Q: The target is a DUF305 domain-containing protein from Enterobacterales: MKHIYNLFLASLFTPLFYLPAAWAQSGGHPHTATPHAHYQDDPAFITKMDKIMVEMHQGMSEVALTGNKDIDFMIMMIPHHQGAIDMSRLILETSQDKEVQNMALSIITEQENEIAIMNQLIKEKKNAH

The starting binder is a nanobody: EVQLVESGGGVVQPGGSLRLSCAASGFLISGVSMYWYRQAAGIERELIASIFLDGEIRYVDSVKGRFTISRDNSENTMYLQMNSLRAEDTGLYYCATAMIIRGGPHPVWGQGTLVTVSS

The two are predicted to dock like this:
């Protein structure tokens, strides 16, 4: 049990990657009336990022809640983590910045591990009788 | 010690094939997402193929249909089969991952294997 908590502690150091706060509060995508930024090496980058943000929000809002707040927290956090993974996978496709590559690789592994732990904990808590 | 070691690079004619290997030690590849990168002269390294923890595989457009990523968990080795090689495929090929250790996730990069496609 202690070793699972060590992985949880590692996750506490990554939430900063979700800031700027404006994205977190607004659902995280630009308005369609403003022209998207155009990146020469990935001209659809903002459109792809917007799609990921919409899918993440939709996944978080559409989960079937159980009425147990500890289970329901994890059920909602899983699609949130999948969104961070998807954004990191997107930047890996075109980034040539070694520091950004390393950041994204680390985010993917950390968030994948946390999803696996949350799925196991959900299973255990549903079976605890 | 945690390590990735690439092998299988070499000199090949255009249209030829090579198979690269990425042998992992100190951790199990079945527990992480794995990636192939390449670095051509004069540019920074770039992603070319991914095999994710859930089994999903993605390629960048320039290699789709020519390259195949795979892994063999029993040999703890990831592969890149490269067919229909072109001069622009020349470069240093790296495998990469990140793994969880005490203190959080840690990126792991191999040293690279050189692929030269002669014109």

Where do they meet?

A: On a mostly helical surface, where the target's hydrophobic L92 and L105 lie among charged residues such as R89, E93 and E112. Numbering runs sequentially along each chain, without an antibody scheme. All structures and outcomes here are computed, not measured. Each variant is compared with the baseline, the best design so far.

Q: The binder's F52, in CDR2, rests against target R89. Does the F52Y variant show enhanced affinity?

A: Yes, predicted affinity is enhanced, and F52Y joins the baseline. The ring still meets R89, and binder D54 gains a salt bridge to that arginine. The added hydroxyl may help position R89 for this pairing.

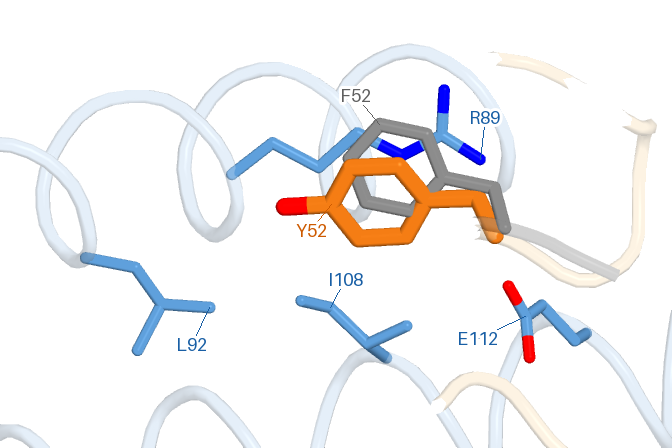
F52Y, with the old side chain gray, the new one orange, and target R89, L92, I108 and E112 blue. The close-ups each come from a single predicted structure, whose polar contacts are dashed; the description keeps to bonds found in a majority of the models.

Q: In CDR3, P105 contacts target S106 and E110. If P105H were the only difference, would binding remain the same?

A: No, it is predicted to decrease sharply, so proline stays. Histidine keeps the S106 contact but loses E110. Proline's rigidity may also help shape the loop.

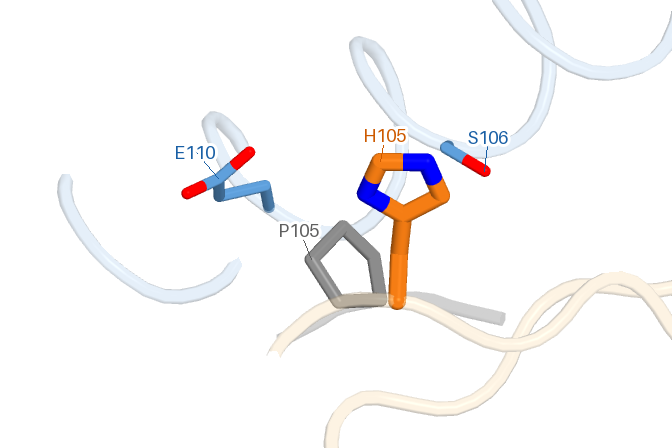
P105H beside target S106 and E110.

Q: E56 in CDR2 forms a salt bridge with target R89. Is binding worse or better with E56D?

A: Neither; predicted binding is about the same, and E56 stays. Aspartate makes the same bridge, suggesting that charge matters more than length here.

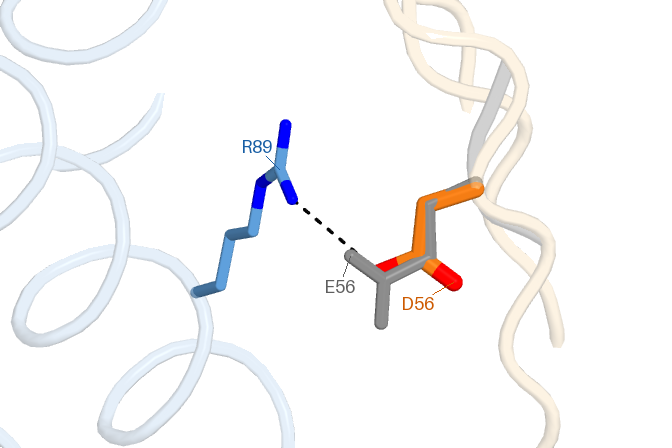
E56D near target R89, with the old binder laid onto the new pose.

Q: Binder Y52 lies against target R89. Where does Y52R land relative to the baseline?

A: Far below it in the predictions. No reliable pose emerges, so the new contacts are unknown. Repulsion between the two arginines is a plausible cause.

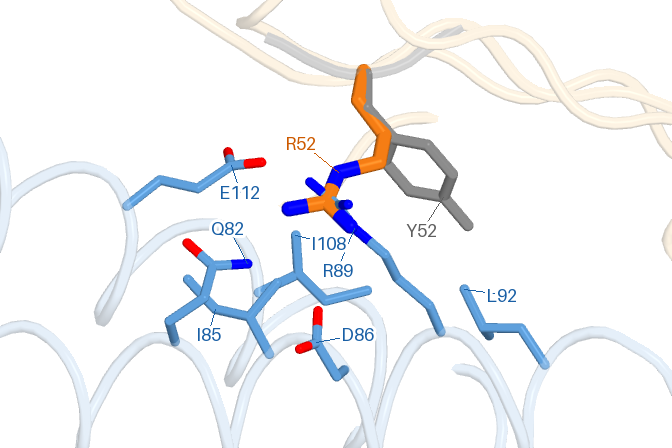
Y52R laid onto the earlier pose, with target residues including D86, R89 and E112.

Q: G104 in CDR3 has no consistent contact with the target. What would G104R do to engagement?

A: Stronger engagement is predicted, and G104R is carried forward. The arginine finds no lasting partner on the target either, so the contacts do not explain the gain.

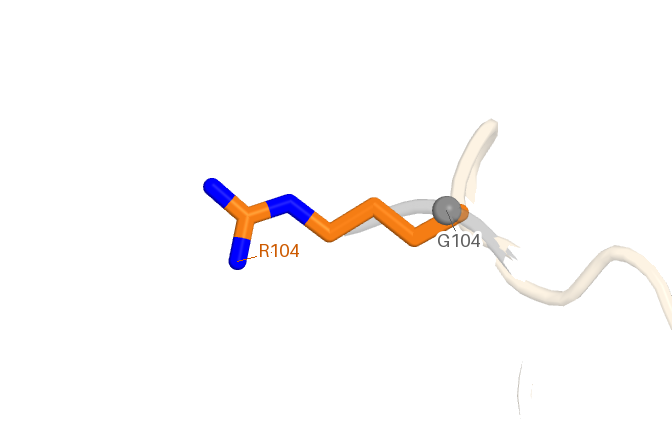
G104R, with no target residue close enough to draw.

Q: Y35 in CDR1 sits against target L92 and L105. Does Y35R enhance affinity?

A: No, predicted affinity is greatly diminished, and the binding pose is uncertain. A charged group is probably costly against two leucines. Y35 stays.

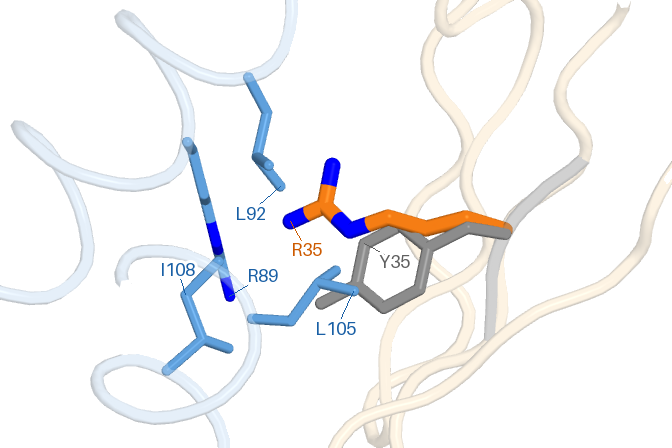
Y35R laid onto the earlier pose, with target R89, L92, L105 and I108.

Q: Binder E56 pairs with target R89. Would binding remain the same with E56R alone?

A: No, it is expected to decrease. The replacement puts a positive charge near R89, binder D54 loses its bridge to R89, and binder R58 no longer sits near it. Reversing the charge seems to unsettle the whole cluster.

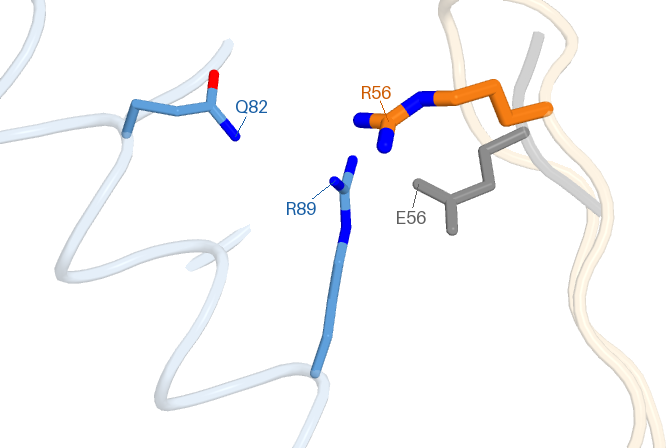
E56R with target Q82 and R89.

Q: M99 in CDR3 only grazes target T109. Is binding worse or better with M99V?

A: Better, by prediction, and M99V enters the baseline. Valine also just brushes T109, so the contacts offer no explanation. A short, branched side chain might steady the loop.

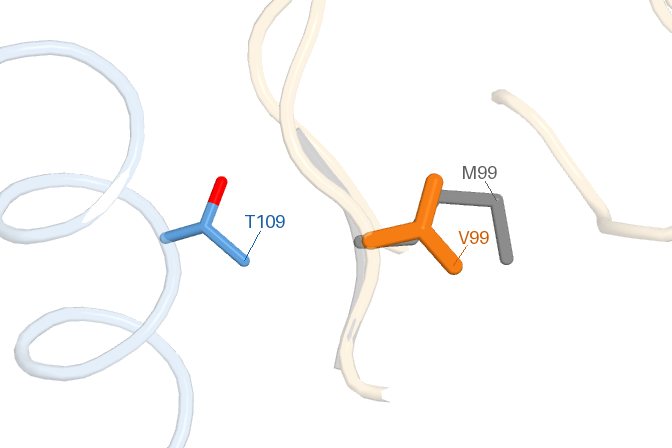
M99V beside target T109.

Q: S33 in CDR1 hydrogen-bonds to target E112. Where does S33K land?

A: Far below the baseline in predicted binding, with no dependable pose. Although lysine could in principle pair with glutamate, it may be too long for this space.

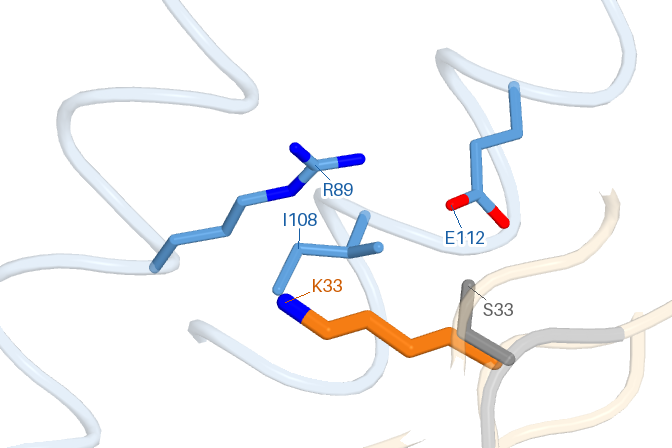
S33K laid onto the earlier pose, with target R89, I108 and E112.

Q: Predict the consequence of S33G, which removes the hydroxyl bonded to target E112.

A: Probably no change in engagement, and S33 stays. Glycine hardly reaches E112, and binder A98 loses its packing against target T109. The serine's hydrogen bond appears dispensable, and small size may matter more.

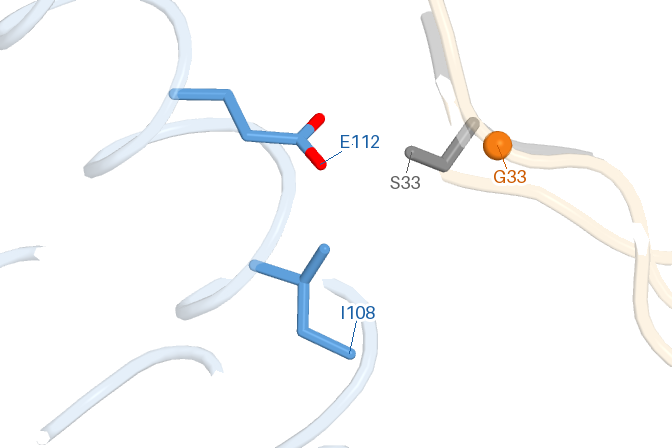
S33G with target I108 and E112.

Q: T97 in CDR3 lightly brushes target L105. Does T97Q show enhanced affinity?

A: No, computed affinity is greatly diminished. Glutamine holds no consistent target contact, but losing so faint a touch hardly explains the drop. Threonine may support the base of the loop.

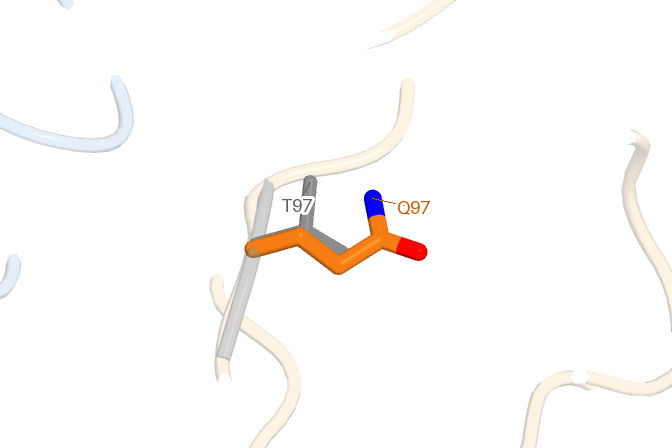
T97Q, with no target residue near enough to show.

Q: Binder Y35 covers target L92 and L105. If Y35E were the only replacement, would binding hold steady?

A: No, modelled binding falls steeply. Glutamate only skims target L92, L105 and I108. As with arginine, the likely problem is a charge where a ring covered hydrophobic surface.

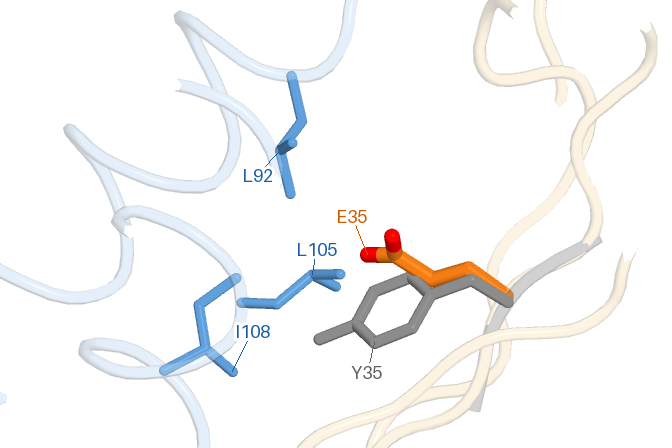
Y35E with target L92, L105 and I108.

Q: The ring of binder Y52 leans on target R89. Is binding worse or better with Y52D?

A: Worse, in the predictions, even though aspartate forms a salt bridge with R89. Binder R58 now rests against R89 and loses its bridge to target E93, while binder L47 loses its packing against E93. The new charge pair apparently cannot make up for the ring and these neighboring contacts.

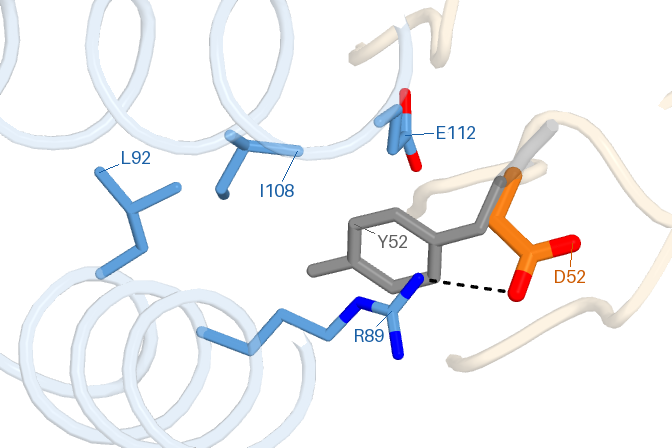
Y52D with target R89, L92, I108 and E112.

Q: Y35T puts a small, neutral residue where the binder's ring meets target L92 and L105. Where does it land?

A: Below the baseline in predicted binding. Threonine keeps only a glancing contact with L105. It carries no charge, but is probably too short to cover the leucines.

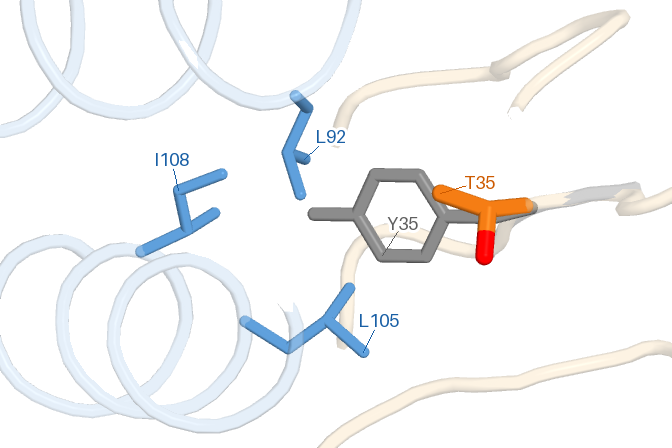
Y35T with target L92, L105 and I108.

Q: D54 in CDR2 forms a salt bridge with target R89. What would D54Y do to engagement?

A: Weaker engagement is expected, so D54 stays. Tyrosine gives up the bridge for a faint touch on target A116, probably a poor exchange.

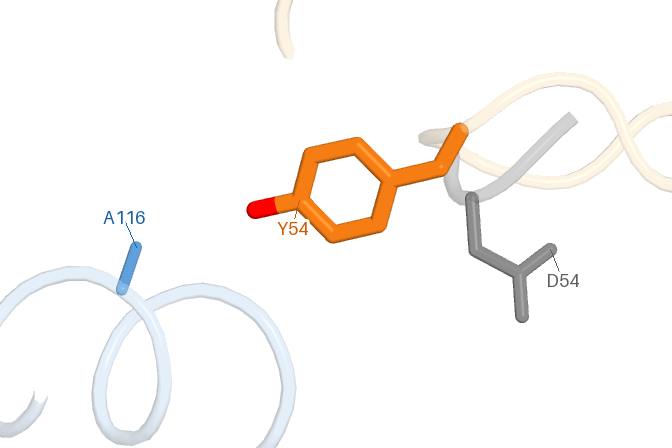
D54Y near target A116, with the old binder laid onto the new pose.

Q: Y35F removes the hydroxyl from the binder's ring over target L92 and L105. Is affinity enhanced?

A: No, predicted affinity is comparable, and Y35 stays. Phenylalanine contacts both leucines as tyrosine does. Taken with the arginine, glutamate and threonine variants, this suggests that the ring does the work.

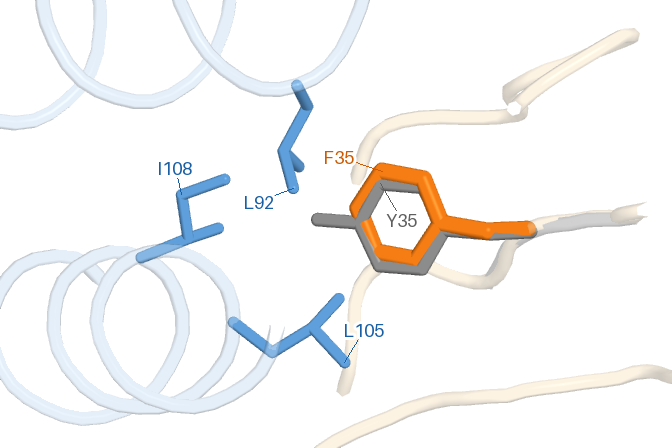
Y35F with target L92, L105 and I108, the old binder laid onto the new pose.

Q: Which design ranks highest overall?

A: F52Y/M99V/G104R, predicted to bind far better than the start: EVQLVESGGGVVQPGGSLRLSCAASGFLISGVSMYWYRQAAGIERELIASIYLDGEIRYVDSVKGRFTISRDNSENTMYLQMNSLRAEDTGLYYCATAVIIRGRPHPVWGQGTLVTVSS

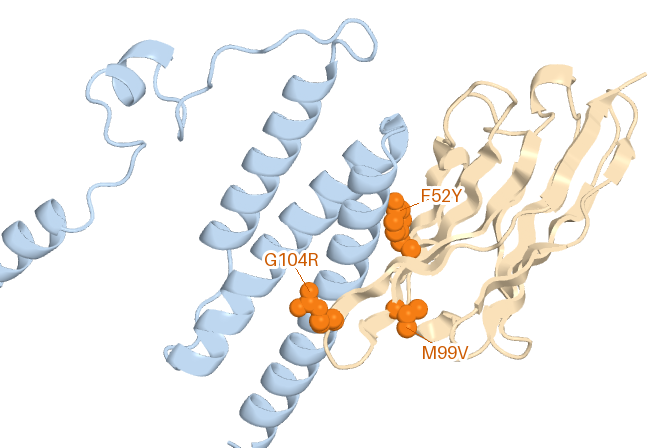
The final complex, with the target pale blue, the binder pale orange and the side chains that differ from the start as orange spheres.

Q: What does this target want from a binder?

A: The predictions favor an aromatic ring, tyrosine or phenylalanine, at binder position 35 over target L92 and L105. Around target R89, they favor tyrosine at binder position 52, aspartate at 54 and either acid at 56. They also prefer a small residue at 33 and, in CDR3, T97, V99, R104 and P105, though of these four only P105 makes substantial target contact.

They disfavor arginine at binder positions 52 and 56, a charged or short side chain at 35, and lengthening 33 to lysine or 97 to glutamine. They also argue against trading the ring at 52 for an acid, even when that adds a salt bridge.